The target was a DNA-binding response regulator from Flavobacteriaceae, possibly a single domain of it.

Target sequence: MPQKNNLHIIIAEDDNDDADVIFETFNQNPNFGKVSLVANGEELLNYLKDTANESPDVILTDINMPIVDGIEALQQILNNSDLKDIPCFVYSTSINPSYKEKCDDLGVKAYLIKPYSFEAFAEIPKTILSIIQA

Starting nanobody (VHH) binder, numbered sequentially: QVQLQESGGGLVQAGGSLRLSCTTSGFTDSNYVISWFRQAPGEEREFVGAILSGDSRTDYADSVKGRFTISRDNAKNTFYLQMNSLKTEDTAVYYCARDPGPYLRKGYDVWGQGTQVTVSS

Predicted complex (target, then binder):
Amino acid sequence: MPQKNNLHIIIAEDDNDDADVIFETFNQNPNFGKVSLVANGEELLNYLKDTANESPDVILTDINMPIVDGIEALQQILNNSDLKDIPCFVYSTSINPSYKEKCDDLGVKAYLIKPYSFEAFAEIPKTILSIIQA
Amino acid sequence: QVQLQESGGGLVQAGGSLRLSCTTSGFTDSNYVISWFRQAPGEEREFVGAILSGDSRTDYADSVKGRFTISRDNAKNTFYLQMNSLKTEDTAVYYCARDPGPYLRKGYDVWGQGTQVTVSS
Repeated sequence: MPQKNNLHIIIAEDDNDDADVIFETFNQNPNFGKVSLVANGEELLNYLKDTANESPDVILTDINMPIVDGIEALQQILNNSDLKDIPCFVYSTSINPSYKEKCDDLGVKAYLIKPYSFEAFAEIPKTILSIIQA
Repeated sequence: QVQLQESGGGLVQAGGSLRLSCTTSGFTDSNYVISWFRQAPGEEREFVGAILSGDSRTDYADSVKGRFTISRDNAKNTFYLQMNSLKTEDTAVYYCARDPGPYLRKGYDVWGQGTQVTVSS
């Protein structure tokens, strides 16, 4: 029986250093066969609405991004009948529960704490997999 | 069994300082969040500040930023809330609570019983 070892994740991240780290983190995980990066919520929405693109299996977004932030993008995604079933995750350096509460109200699967160390980034794909495969 | 106990509350004059303690026991996880909340009579519970156990990252409500500081003493299994430049509006029951890692969950799984802080003019 085939396993879902070829997942496509799209990641919205505006910080070039964080984007490089998170991209490589997922690219090295054998469960993720395709990793797409966008720089803000507008690019995320445009990617998802472009009929030339296949829908990703997972969405991961930072909250604080220019132009359209992660919360604004998630509001549109999770209120769209064509997109709302894609599991959405947020990651952020903030541990203030008000952001987590907003994400919960939208239907986000988890609010992940963005680590400071490169070694700890490997836990992000593991956590996402454990939640979507539960 | 995971438990939290606040202490150090009391009466203090405006402009003064007070340090609260949150003593932990039964913790097995290495990466959790300890948050301080406060509640004045007739008001909703208000977030004060938080610390991430793994790297000691902190975050604070705007109303206390620059006046309150969270720290820890691992040898004593205790987190501290240092409250400086206290104002009468800081009067409340203060609670500590835990959110287990590695991600923020819905609600806090353990709460302390609270400690009263009263700031007189």

All structures were computer models, and the binding outcomes were predicted from them rather than measured.

## Round 1

With L52V/D59K/P102L/Y103R, the binder's predicted hold on the target loosened sharply from that of the starting design, the first reference. Binder D59 in CDR2 had hydrogen-bonded to target S94, and Y103 in CDR3 had lain against target A110, L112, T127 and I131. Two new positive side chains may have disturbed both patches, but the variant could not be placed reliably.

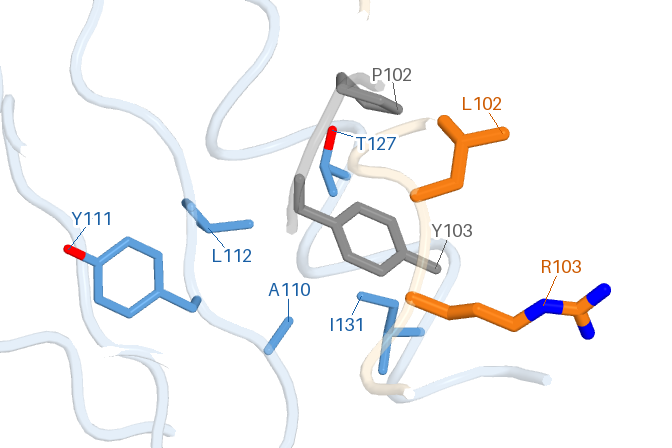
Y103R and P102L overlaid on the reference pose near target L112, T127 and I131, with old side chains gray, new ones orange and target residues blue. Dashes in these pictures mark polar contacts in a single prediction; the text follows the consensus of the predictions, so the two can differ.

## Round 2

Upon A50M/R57L/P102M/K106D, the complex was predicted to form far less readily. In CDR2, A50 had rested against target I95, and R57 had hydrogen-bonded to the backbone of target T93 and K114. A leucine side chain cannot make those bonds, and methionine may have crowded target I95. No dependable model emerged to check either idea.

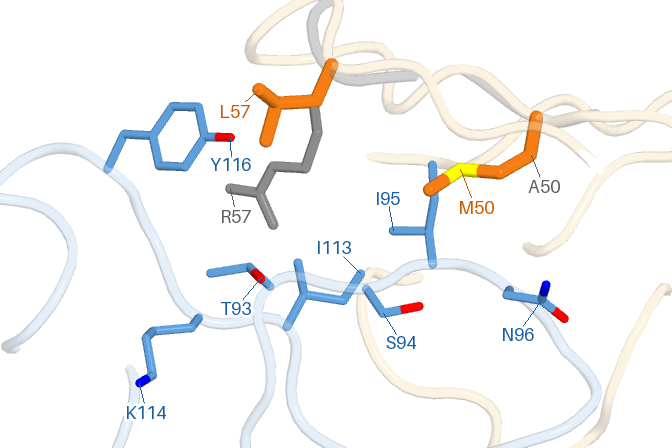
R57L and A50M overlaid on the reference pose near target T93, I95 and K114.

## Round 3

The computed verdict on A50M/L52V/P102F/L104R was strongly detrimental. Binder L104 had nestled among target I95, K100, Y111 and I113, pairing its backbone with that of Y111. Arginine plausibly suited this largely nonpolar patch and its lysine poorly, although the binding mode was uncertain and the other mutations may have contributed.

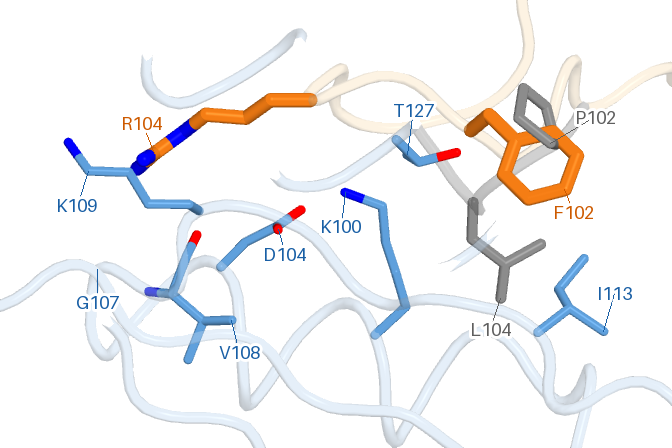
L104R and P102F overlaid on the reference pose near target K100, D104, I113 and T127.

## Round 4

With Y103D, the modeled hold on the target tightened, and this variant became the reference. The tyrosine had covered target A110, L112, T127 and I131, whereas the aspartate only grazed target Y111, L112 and I113. Binder L52 also lost its packing against target I113, and binder L104 its backbone bond to target Y111. These losses did not explain the improvement.

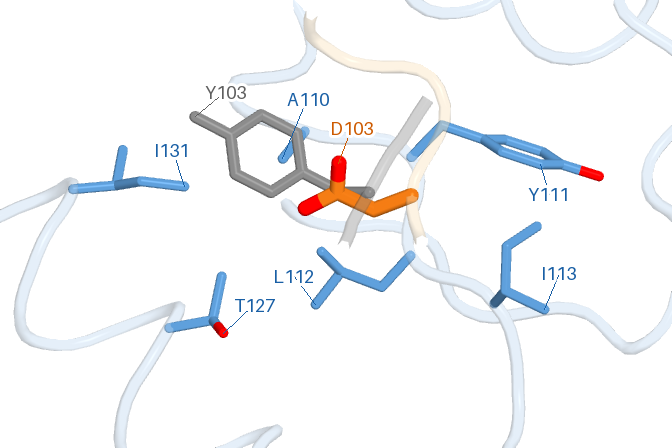
Y103D beside target A110 to I113, T127 and I131.

## Round 5

Upon D103R, the complex was expected to form much less readily. The aspartate had only skimmed the target strand from Y111 to I113, yet arginine left the binder without a credible pose. Because this mutation came alone, it suggested that a long, positive side chain was poorly tolerated at this point in CDR3.

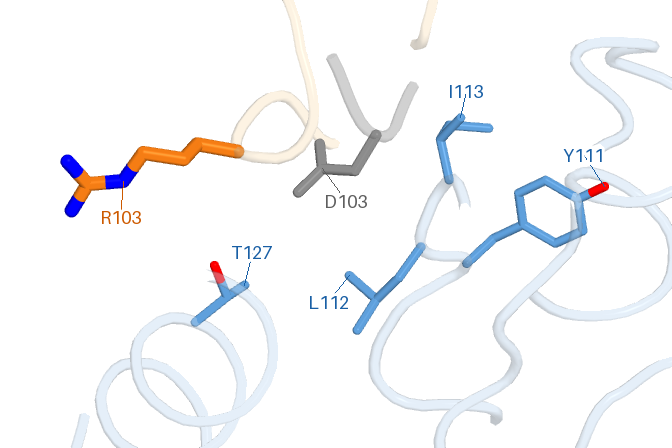
D103R overlaid on the reference pose near target Y111, L112, I113 and T127.

## Round 6

The D55N/D59G/L104M/R105N variant was predicted to be highly detrimental to binding. Binder D59 had hydrogen-bonded to target S94 and the I95 backbone, while binder L104 had leaned on target I95, P97 and K100. Glycine's lack of a side chain to keep those bonds was one possible cause, but the new contacts could not be established.

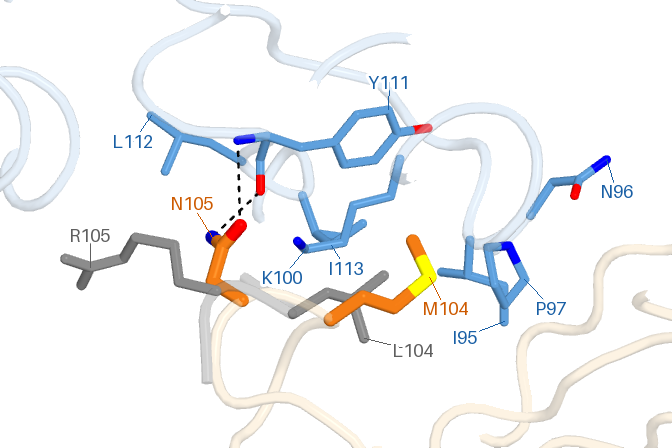
L104M and R105N near target I95, P97, K100 and Y111.

## Round 7

With V33W/A50W/I51M/R57L, the computed grip on the target slackened greatly. Binder A50 had sat against target I95, which V33 in CDR1 and I51 in CDR2 also brushed. Two tryptophans may have overfilled that space, while R57L removed the group that bonded to the target backbone. Modeling gave no clear arrangement of the complex.

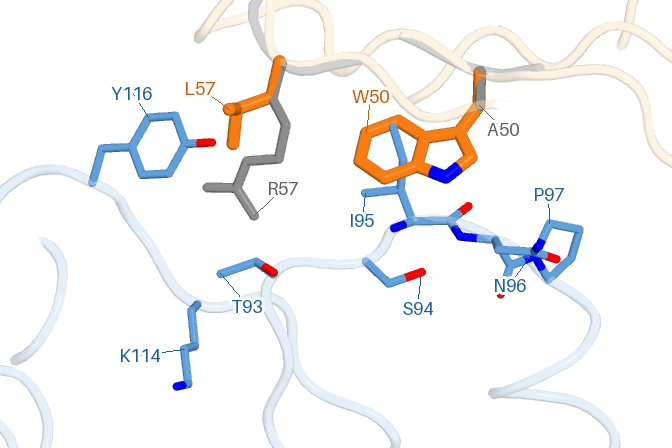
R57L and A50W overlaid on the reference pose near target T93, I95, K114 and Y116.

## Round 8

Upon A50W/D59Q/L104W/Y108V, the modeled complex formed far less readily. Binder A50 and L104 had both contacted target I95, so large rings may have been hard to fit. Glutamine also changed the reach and charge of binder D59, the partner of target S94. With no trustworthy pose, these remained inferences.

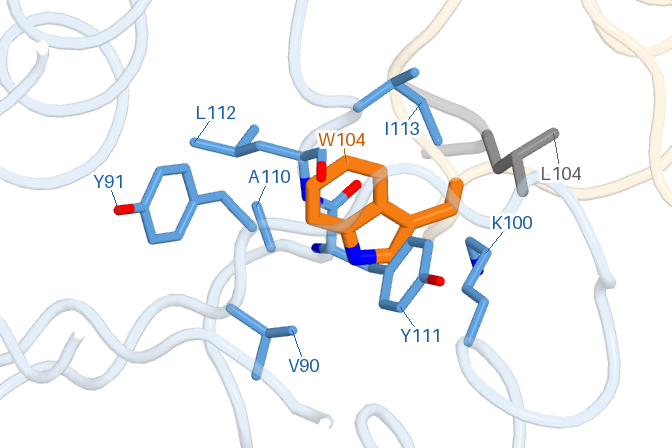
L104W overlaid on the reference pose near target K100, Y111 and I113.

## Round 9

For L52W/D59T/L104M/R105Y, the predicted verdict was heavily unfavorable. Binder L52 had lightly touched target I95 and I113, and binder R105 had made only glancing contacts. Aromatic replacements did not yield a convincing interface in this combination, and threonine may have been too short to keep the bonds from binder D59 to target S94 and I95.

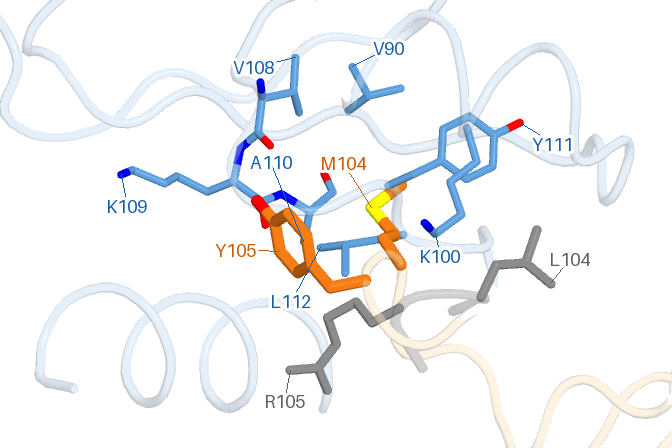
L104M and R105Y overlaid on the reference pose near target K100, A110, Y111 and L112.

## Round 10

With P102L, the predicted hold loosened. The CDR3 proline had scarcely reached target I113, whereas leucine packed against it and made a backbone hydrogen bond with it. Binder L52 and D59 gained packing against target I95 and N96, respectively, but binder L104 lost its packing against target I95. That loss, or the loss of proline's rigidity, may have outweighed the gains.

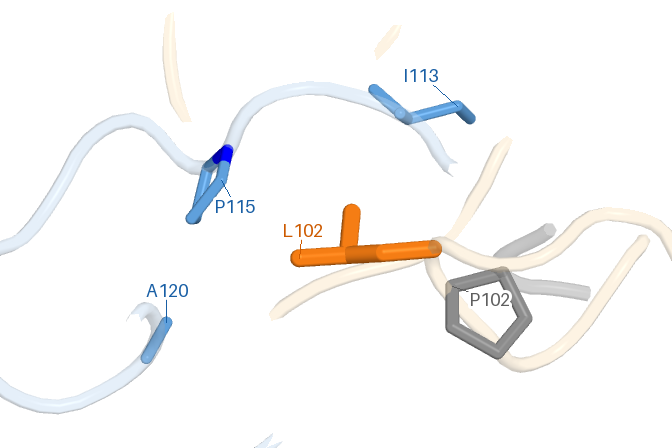
P102L beside target I113, P115 and A120.

## Round 11

Upon R57V/D59H/D103I/L104I, the complex was computed to form much less readily, leaving Y103D as the reference. Binder R57 and D59 had supplied hydrogen bonds to target T93, S94, I95 and K114. Replacing both probably undermined CDR2, although the variant's position was unresolved and the two CDR3 isoleucines could also have mattered.

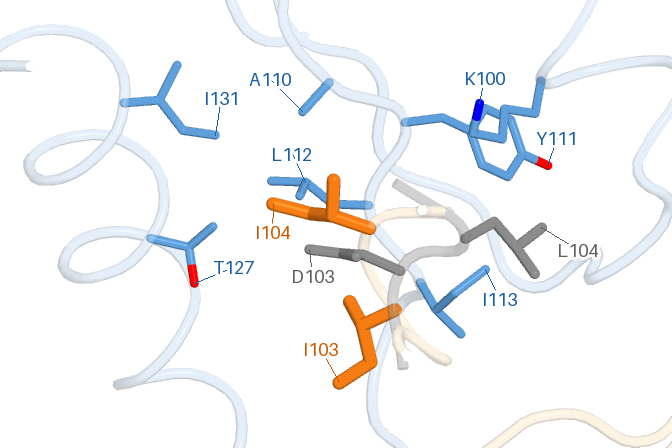
L104I and D103I overlaid on the reference pose near target K100, Y111, L112 and I113.

## Round 12

The computed verdict on S53T/P102L/D103L/R105L was strongly beneficial, and this variant became the reference. Binder D103 and R105 had both been marginal at the interface. Now binder L103 paired its backbone with target I113 and packed against target E123. Binder L105 settled among target I95, K100, Y111 and I113, with a backbone bond to Y111.

Those were the contacts of binder L104 in the starting design. L104 itself left target I95 and K100 for L112, suggesting that CDR3 had shifted by one residue along the target strand. Binder L52 also regained target I113, and binder R57 gained target I95.

Binder T53 made no steady contact, and L102 only brushed target I113. No single mutation could be credited, and P102L had been unfavorable alone, so its effect may have depended on its neighbors.

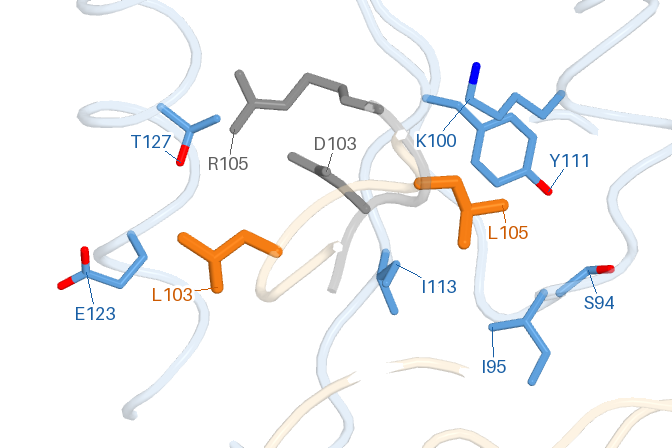
R105L and D103L among target I95, K100, Y111, I113 and E123.

## Round 13

With D59Y, the expected hold on the target weakened drastically. Binder D59 had hydrogen-bonded to target S94 and the backbone of I95 and N96, and with tyrosine no reliable pose remained. A compact carboxylate can accept several hydrogen bonds from a loop, an arrangement that a bulky phenol probably could not reproduce.

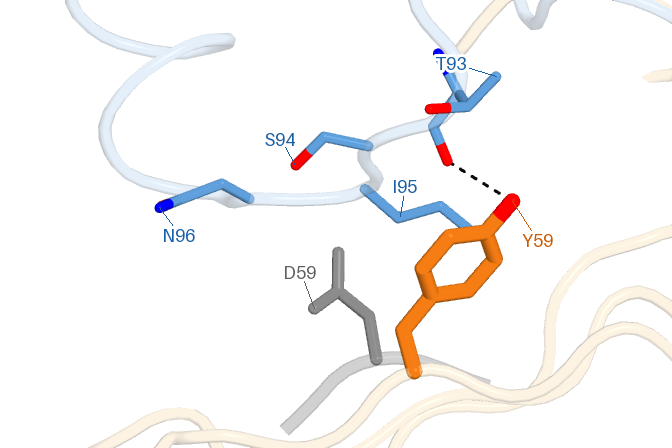
D59Y beside target T93, S94, I95 and N96.

## Round 14

Upon A50V/L52R/R57K/L105I, the complex was predicted to form far less readily. L52R put a charge where the binder had packed against target I113. The milder substitutions may also have cost something: lysine lacks the forked head of the arginine that bridged target T93 and K114, and valine and isoleucine branch near the backbone, which could hinder packing around target I95. The model was too uncertain to distinguish these causes.

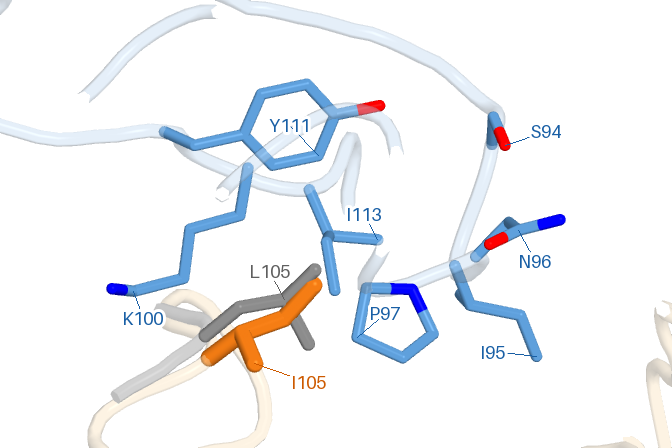
L105I among target I95, K100, Y111 and I113.

## Round 15

The Y108W variant was predicted to be detrimental. Both the old and new CDR3 rings lay against target P97, while binder L52 lost its packing against target I113. The larger ring found no new partner and may have nudged the binder out of position.

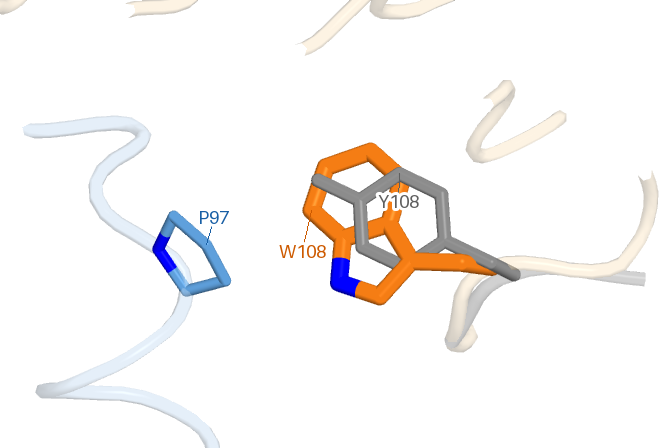
Y108W beside target P97.

## Round 16

With L103R, the modeled hold loosened severely. The leucine had shared a backbone bond with target I113 and packed against target E123. Arginine formed no salt bridge with that glutamate and only grazed target Y111 to I113, T127 and I131. Binder L52 and L104 picked up some packing, but binder D59 lost its bonds to target S94 and I95, and binder R57 its packing against target I95. The disturbance therefore seemed to spread from CDR3 to CDR2.

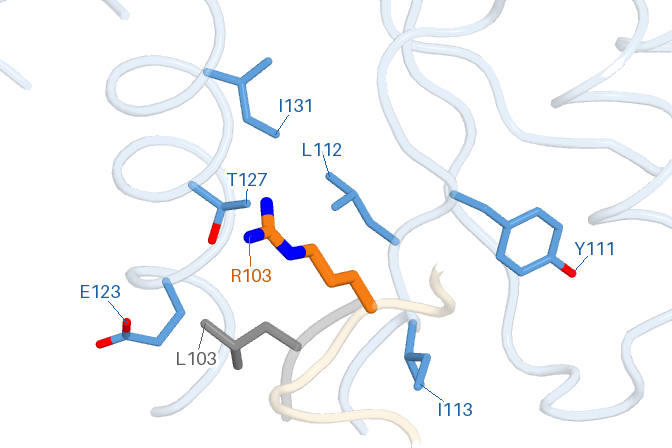
L103R near target Y111, L112, I113, E123 and T127.

## Final design

The best design came from round 12 and carried S53T/P102L/Y103L/R105L relative to the start. It was predicted to bind far better than the starting nanobody, with moderate confidence in the modeled interface.

Final sequence: QVQLQESGGGLVQAGGSLRLSCTTSGFTDSNYVISWFRQAPGEEREFVGAILTGDSRTDYADSVKGRFTISRDNAKNTFYLQMNSLKTEDTAVYYCARDPGLLLLKGYDVWGQGTQVTVSS

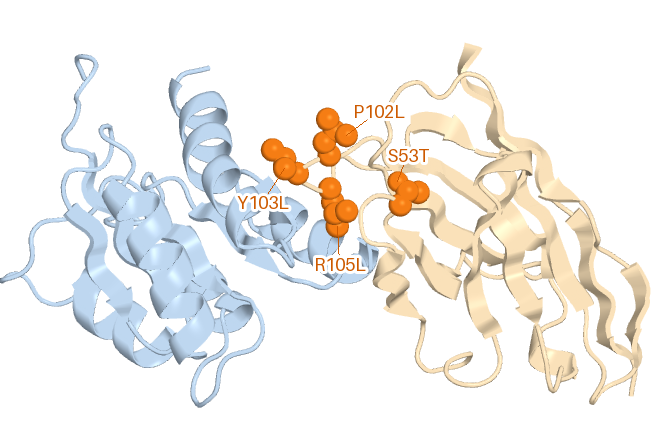
The whole final complex, with the target pale blue, the binder pale orange and side chains changed from the start as orange spheres.

## What the predictions favored

In CDR3, the predictions favored leucines along the target's Y111 to I113 strand. Binder L103 and L105 made backbone bonds to it, L104 covered target L112, and the L105 side chain filled the patch around target I95, K100, Y111 and I113.

In CDR2, they favored aspartate at 59 for the target's S94 to N96 loop, and retained arginine at 57 for the backbone of target T93 and K114. Supporting contacts came from the binder's small A50 against target I95, its L52 against target I113, its D55 against target Y116, and its aromatic F37, F47 and Y108 around target P97.

Single mutations argued strongly against arginine at binder position 103 and tyrosine at 59, and less strongly against tryptophan at 108 or P102L without its companion mutations. Enlarging binder A50 or replacing L52, R57 or L104 always accompanied much weaker predicted binding, but these changes were tried only in combinations, so their individual costs remained unknown.